Recognition of a helical surface on a Massilia H-NS-like protein

An arginine marked the edge of a strip of aliphatic side chains on the target, the DNA-binding protein H-NS-like C-terminal domain-containing protein from Massilia. A 71-residue minibinder laid two helices against this surface. All structures and binding effects described here were computed, and none was measured.

Target sequence: MANIDLSGYNLAELKGLQFDIEKEIKNRQQQDVKKAREQILEIAQNMGISVEELLAKGTGKSKKAGGGAKVNPQYHNPADNSQTWTGRGRQPKWVVEALGKGKSLDDLRI

Starting binder: SRERIIDILVSLFIALLEFEEEEEAEAAARARGGKGSSRSARLRERQRREQFIAEIIRRLRKFIKLMKASQ

This is the structural model for those sequences.
Amino acid sequence: MANIDLSGYNLAELKGLQFDIEKEIKNRQQQDVKKAREQILEIAQNMGISVEELLAKGTGKSKKAGGGAKVNPQYHNPADNSQTWTGRGRQPKWVVEALGKGKSLDDLRI
Amino acid sequence: SRERIIDILVSLFIALLEFEEEEEAEAAARARGGKGSSRSARLRERQRREQFIAEIIRRLRKFIKLMKASQ
């Protein structure tokens, strides 16, 4: 391994080198992540598992019990059936707007 | 079992998606005019990234061994 002589650089130059080294380390780490992603997708392809199937199982698997009430939304927008909400977390804009028009959460309940 | 292999594959894939989301959020915050981060913030980000990458590689290697043993 070659010895790098740092004694010829002033402090500003050393800080610049530190920044460049950290940036290169980050780039190489990102390459490792990309390679891992590619290996995972390659294995999935060999098993006949699509990316869509991986995503579907992952979103379902994020639940502790893996099913039940966690996958069913409790509220929907009567004006747009594609807009649903589980009742947990931050209220979506359509919920806030409906409440502002005088509707209640019970009015939105599925 | 094939179901266990699929569960591991899904877990690894989701972990990678979460990492990419965090990296995109960091990039978006920097683009919105984030000033230079503090030394402690840069250290925490580097440690988190290093720990995550090491964990993913470890889990991937373990999974590959499982795949070979199942053949």

Each candidate was compared with the parent sequence, the best design up to that point, and its edits were carried forward only where stated. Edits always refer to the binder.

1. The edits p.Glu20Lys, p.Arg49Ser and p.Phe63Gln replaced, respectively, a salt bridge partner of target Arg37, a positive charge near target Lys26 and a ring against target Ile43. The set was predicted to be unfavorable for binding. No reliable pose emerged, but lysine facing arginine would plausibly have turned attraction into repulsion.

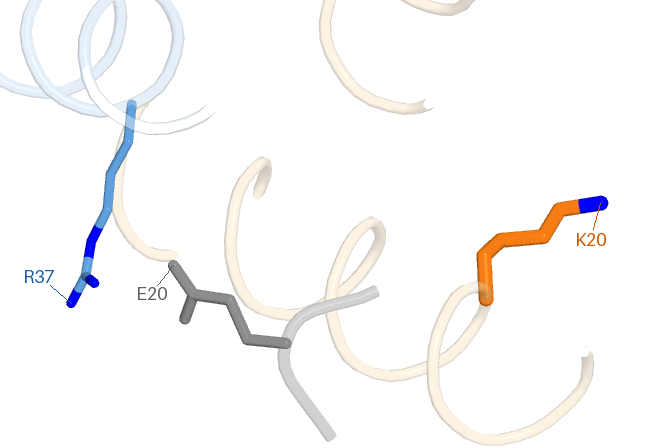
The p.Glu20Lys edit beside target Arg37, with the old side chain gray, the new one orange and the target blue. Each close-up shows one of several predicted models, with close polar atoms joined by dashes; the text goes by what most predictions agree on, which may be fewer bonds.

2. This candidate combined p.Ile14Phe, where isoleucine rested on target Gly58, with p.Phe63Tyr, where phenylalanine met target Ile43. Within the binder, these changes decreased the predicted affinity. The complex could not be modelled with confidence, so crowding by either larger side chain remained a conjecture.

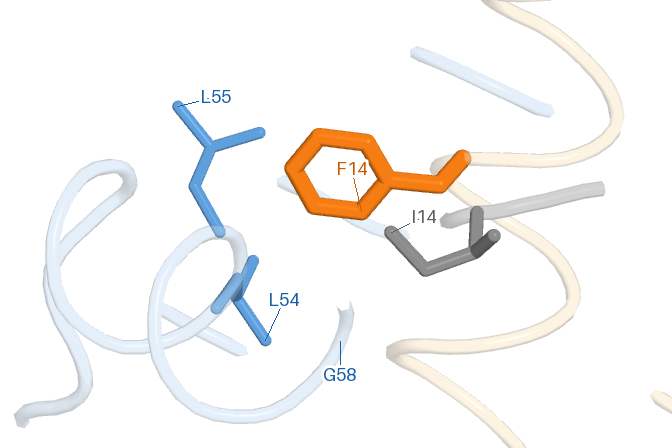
The p.Ile14Phe edit with target Leu54, Leu55 and Gly58.

3. The edits p.Ile6Leu and p.Ile53Lys replaced one isoleucine touching target Ile49 and Lys57 and another touching target Gln29 and Val33. Once they were introduced, the modelled interaction weakened. The new contacts were uncertain, although placing a charge against valine was a plausible cost.

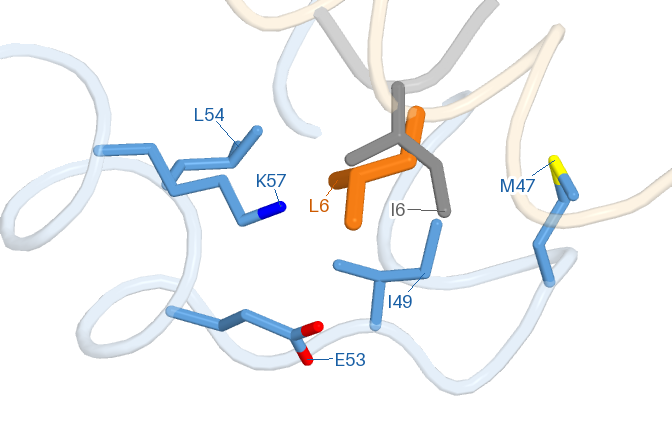
The p.Ile6Leu edit with target Ile49, Leu54 and Lys57.

4. In p.Arg2Leu and p.Phe13Met, the outgoing arginine lay on target Met47, and the phenylalanine sat among target Ile40, Leu41, Val51, Leu54 and Leu55. The pair was computed to be unfavorable for binding. No dependable pose resulted. Flexible methionine may have filled the hydrophobic patch poorly, but the loss of arginine could also have mattered.

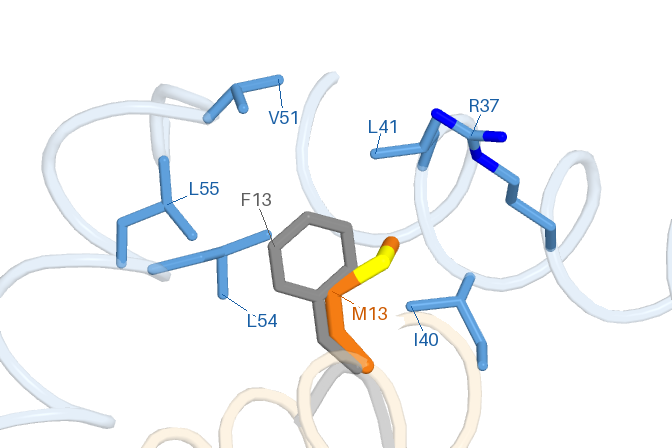
The p.Phe13Met edit with target Ile40, Leu41, Val51, Leu54 and Leu55.

5. The adjacent edits p.Phe19Met and p.Glu20Phe removed a ring touching target Val33 and the carboxylate paired with target Arg37. They lowered the binder's expected affinity for the target. Its placement became uncertain, but phenylalanine could not have kept the salt bridge, a likely part of the loss.

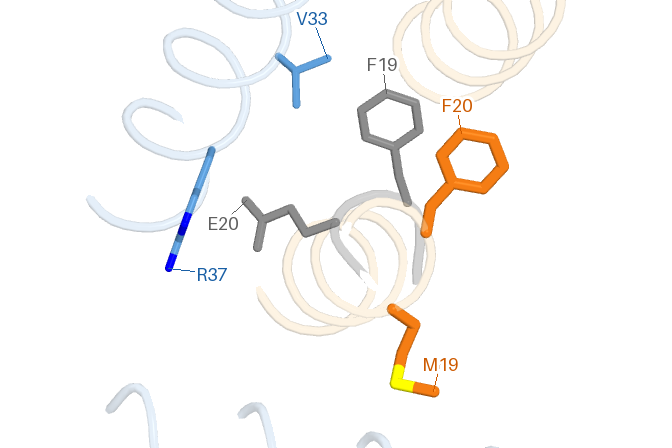
The p.Phe19Met and p.Glu20Phe edits with target Val33 and Arg37.

6. The edit p.Ile53Thr altered a contact with target Gln29 and Val33, while p.Ile56Met changed a residue with no consistent partner. With both in place, the predicted interaction weakened. No trustworthy pose was found; threonine, branched like isoleucine but polar, perhaps suited the target valine less well.

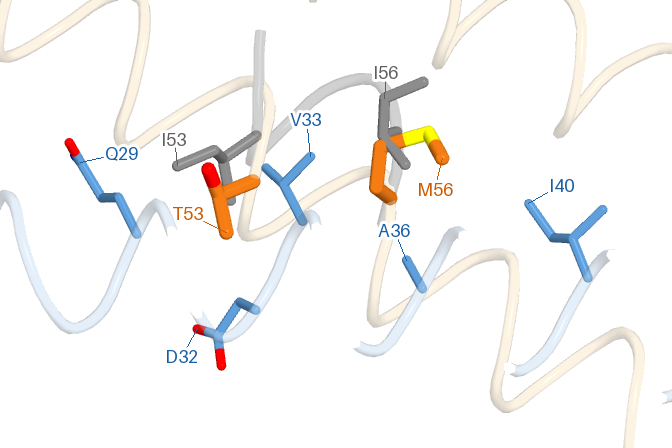
The p.Ile53Thr and p.Ile56Met edits with target Gln29, Val33 and Ala36.

7. This candidate joined p.Arg49Ser, removing the charge near target Lys26, to p.Ile53Val, shortening the side chain on target Gln29 and Val33. The combination was predicted to be about neutral for binding. In a shifted pose, serine hydrogen-bonded to target Arg90, and binder Phe13 left target Val51. Valine kept the isoleucine's contacts, suggesting, alongside the lysine and threonine candidates, that nonpolar character mattered more there than exact size.

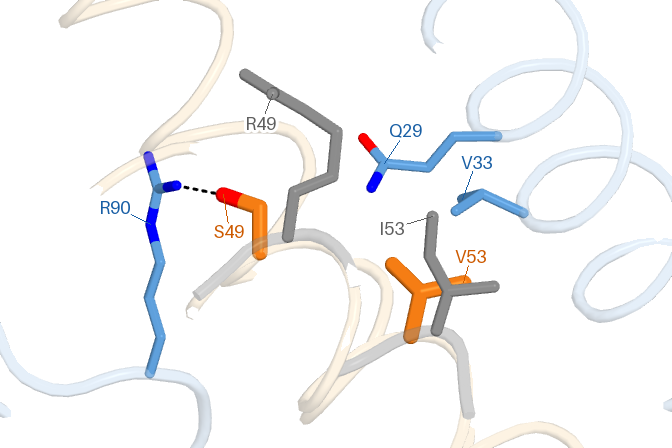
The p.Arg49Ser and p.Ile53Val edits with target Gln29, Val33 and Arg90.

8. The edits p.Val10Gly and p.Leu66Ala trimmed a valine lying against target Leu54 and Lys57 and a leucine without steady target contact. These changes increased the binder's predicted affinity, and both entered the parent sequence. Glycine only grazed target Leu54, and the pose shifted. Binder Arg2 hydrogen-bonded to the backbone of target Gly48, while binder Phe13 and Ile64 reached target Arg37 and Ile43, respectively. Binder Leu9 and Ile53 lost some packing. Removing the valine may have let the helices settle differently, although that edit was never tried alone.

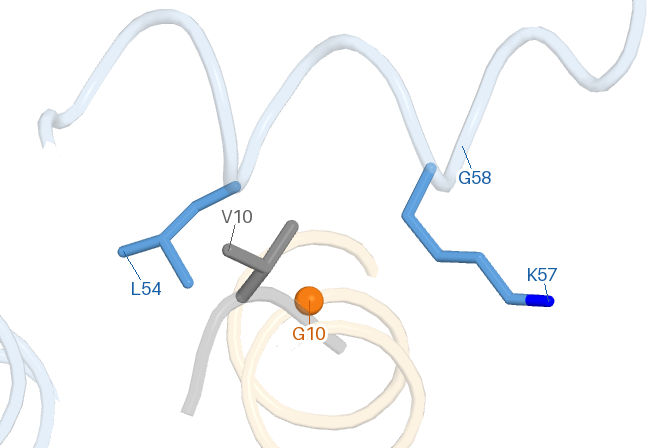
The p.Val10Gly edit with target Leu54, Lys57 and Gly58.

9. The edits p.Glu20Arg and p.Glu50Lys reversed two charges: the first glutamate touched target Val33 and paired with target Arg37, and the second lay on target Gln29. Once they were introduced, the computed interaction weakened. The new arginine stood close to target Arg37, and the lysine scarcely reached target Gln29. Repulsion between the arginines probably contributed.

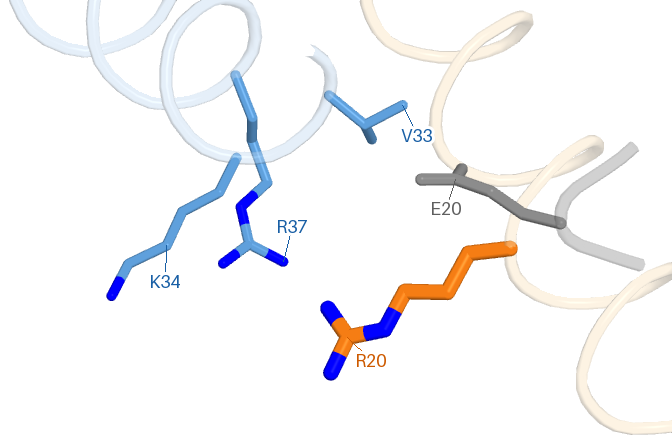
The p.Glu20Arg edit with target Val33, Lys34 and Arg37.

10. In p.Asp7Asn and p.Ile57Ser, the outgoing aspartate formed a salt bridge with target Lys57, and the isoleucine touched target Asp32 and Val33. The pair was predicted to be favorable for binding and was carried forward. Asparagine merely brushed target Lys57, and serine had no regular partner. Elsewhere, binder Ile6 met target Glu53, binder Glu23 hydrogen-bonded to target Gln30, and binder Arg42 paired with target Glu22, while binder Ile14 and Leu60 lost packing. The benefit therefore seemed indirect.

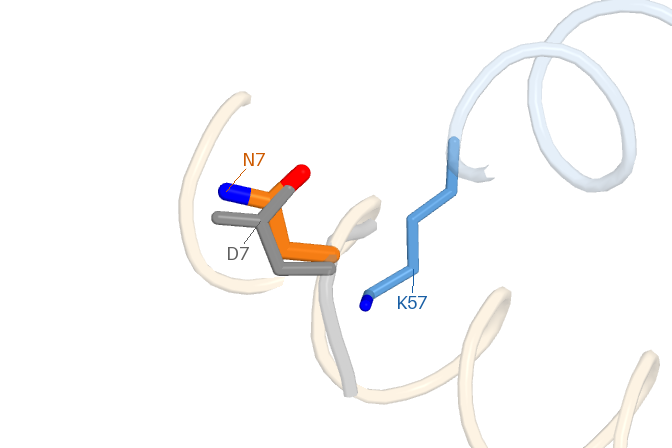
The p.Asp7Asn edit with target Lys57.

11. This candidate carried p.Phe13Leu, p.Arg46Ile and p.Arg49Ile. The phenylalanine occupied the hydrophobic patch, binder Arg46 touched target Ile25, and binder Arg49 lay against target Lys26 while hydrogen-bonding to target Gln29. The changes left the predicted affinity essentially unaltered. Leucine kept much of the patch but lost target Ile40 and Val51. Binder Ile46 met target Glu22 and Ile25 and made a backbone hydrogen bond to target Gln29; binder Ile49 kept the packing without the charge or hydrogen bond. Gains and losses may have cancelled.

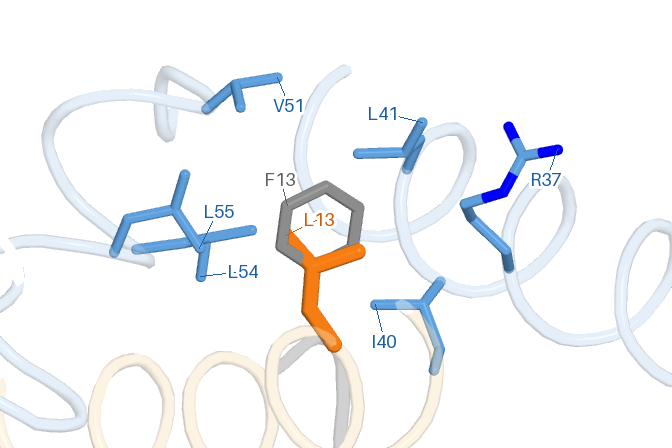
The p.Phe13Leu edit with target Arg37, Ile40, Leu41, Val51, Leu54 and Leu55.

12. Here p.Phe13Leu, in the same patch, accompanied p.Arg4Met, at a position with no lasting target contact. After both were introduced, the modelled interaction persisted much as before. Methionine found no partner, and leucine again touched target Arg37, Leu41, Leu54 and Leu55, while binder Ile6 and Ile14 gained packing. An aromatic ring thus appeared dispensable in this parent sequence.

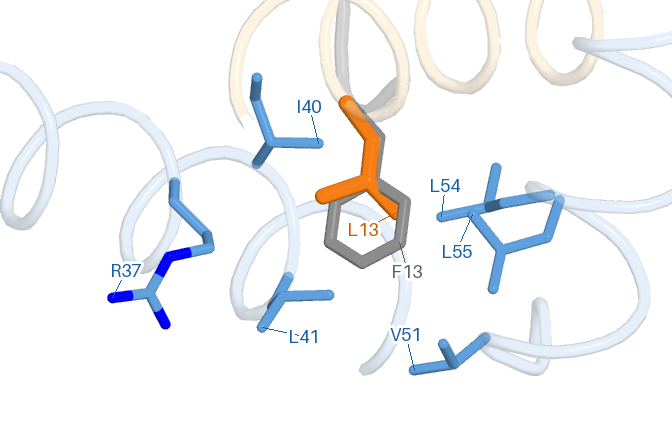
The p.Phe13Leu edit amid target Arg37, Ile40, Leu41, Val51, Leu54 and Leu55.

13. The edits p.Ser11Trp and p.Glu20Tyr replaced a serine skimming target Lys57 and the glutamate engaging target Val33 and Arg37. They were predicted to be strongly unfavorable for binding. No credible pose remained. Loss of the salt bridge and the bulk of tryptophan could both have contributed.

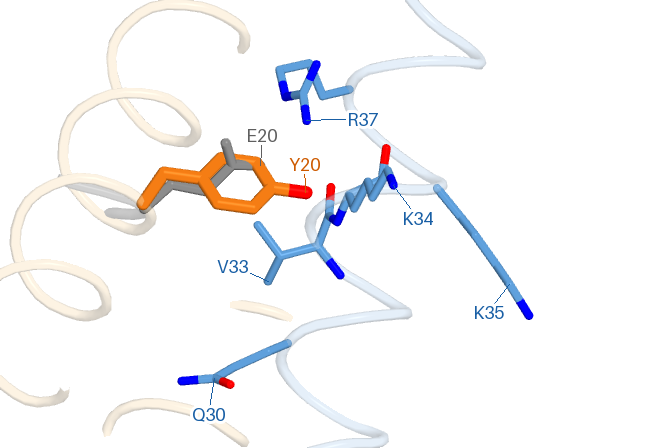
The p.Glu20Tyr edit with target Val33, Lys34 and Arg37.

14. The edit p.Glu20Asp shortened the partner of target Arg37, and p.Phe63Tyr added a hydroxyl to a ring by then only lightly touching target Ile43. Together they decreased the binder's computed affinity. Aspartate held no steady contact, and tyrosine grazed target Ile43 and Met47. Binder Phe13 lost target Ile40, and binder Leu16 lost target Val33 and Ala36. Negative charge apparently did not suffice without glutamate's reach, although the tyrosine may have shared responsibility.

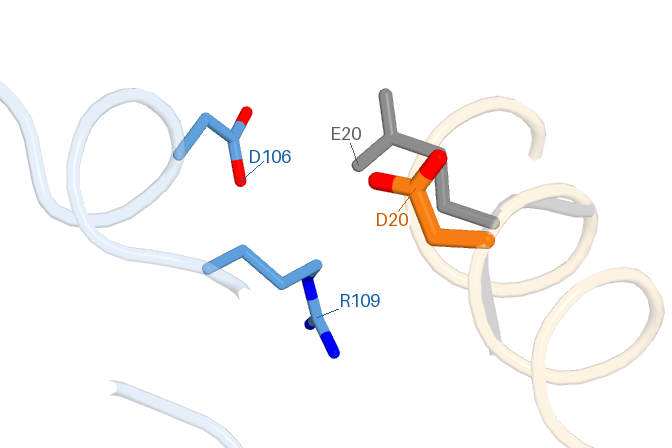
The p.Glu20Asp edit with target Asp106 and Arg109, the old binder overlaid on the new pose.

15. In p.Glu23His and p.Arg46Gln, the outgoing glutamate hydrogen-bonded to target Gln30, and the arginine rested on target Ile25. With these edits in place, the predicted interaction stayed about the same. Histidine lay against target Lys26 and Gln30, while glutamine made only glancing contact with target Ile25 and Gln29. The histidine's packing perhaps offset the lost hydrogen bond.

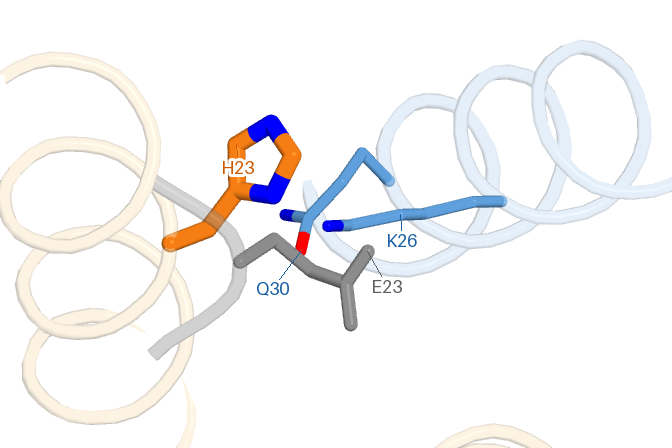
The p.Glu23His edit with target Lys26 and Gln30.

16. The edits p.Asn7Glu, p.Ile8Gln and p.Arg46Ile replaced an asparagine brushing target Lys57, an isoleucine without a steady partner and the arginine on target Ile25. The set was predicted to be favorable for binding and was retained. Glutamate rested against target Lys57, and glutamine remained unengaged. Binder Ile46 again met target Glu22 and Ile25, with a backbone hydrogen bond to target Gln29. Binder Arg39 gained a salt bridge to target Glu22, and binder Leu9 and Ile14 regained target Leu54 and Gly58, respectively. A closer fit at both ends of the site was the likely reason, but p.Arg46Ile had also appeared in a neutral candidate, and no single edit could be credited.

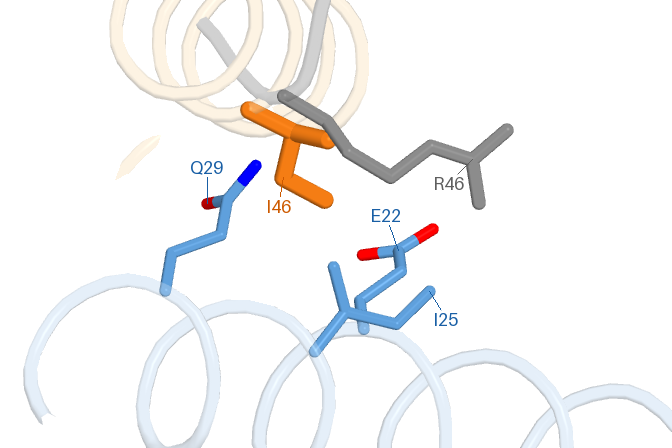
The p.Arg46Ile edit with target Glu22, Ile25 and Gln29.

Candidate 16 was the best design overall and was predicted to bind far better than the starting binder, with a confidently modelled interface. Its net edits were p.Asp7Glu (by way of asparagine), p.Ile8Gln, p.Val10Gly, p.Arg46Ile, p.Ile57Ser and p.Leu66Ala.

Final binder: SRERIIEQLGSLFIALLEFEEEEEAEAAARARGGKGSSRSARLREIQRREQFIAEISRRLRKFIKAMKASQ

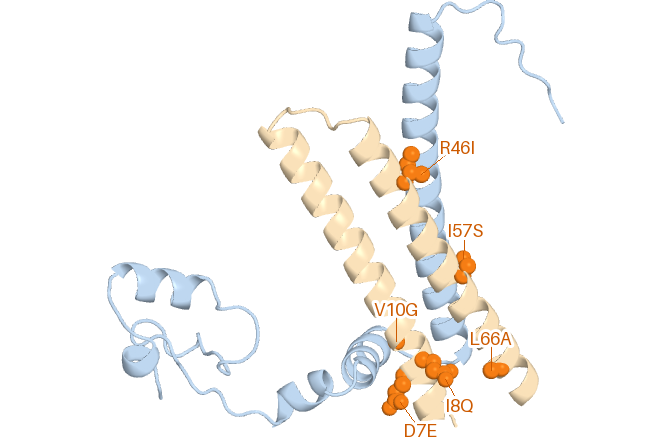
The final complex, with the target pale blue, the binder pale orange and side chains that differ from the start as orange spheres.

The predictions favored a nonpolar face on the binder's first helix, where Ile5, Ile6, Leu9, Phe13, Ile14 and Leu16 covered the target from Val33 to Gly58. Binder position 13 accepted phenylalanine or leucine, and the best designs had glycine at position 10. Beside this face, the predictions favored glutamate at binder position 20, with both the charge and the length to pair with target Arg37. Every candidate with a basic, aromatic or shorter acidic residue there fared worse, although each carried other edits too.

On the binder's second helix, the predictions favored isoleucine or valine at position 53, against target Val33. The best design also placed isoleucine at position 46 against target Ile25, and arginines at positions 39 and 42 beside target Glu22. On the less certain evidence of combined edits, the binder residues to avoid were lysine or threonine at position 53, methionine at 13, added aromatic bulk at 11 or 14, and glutamine or tyrosine at 63.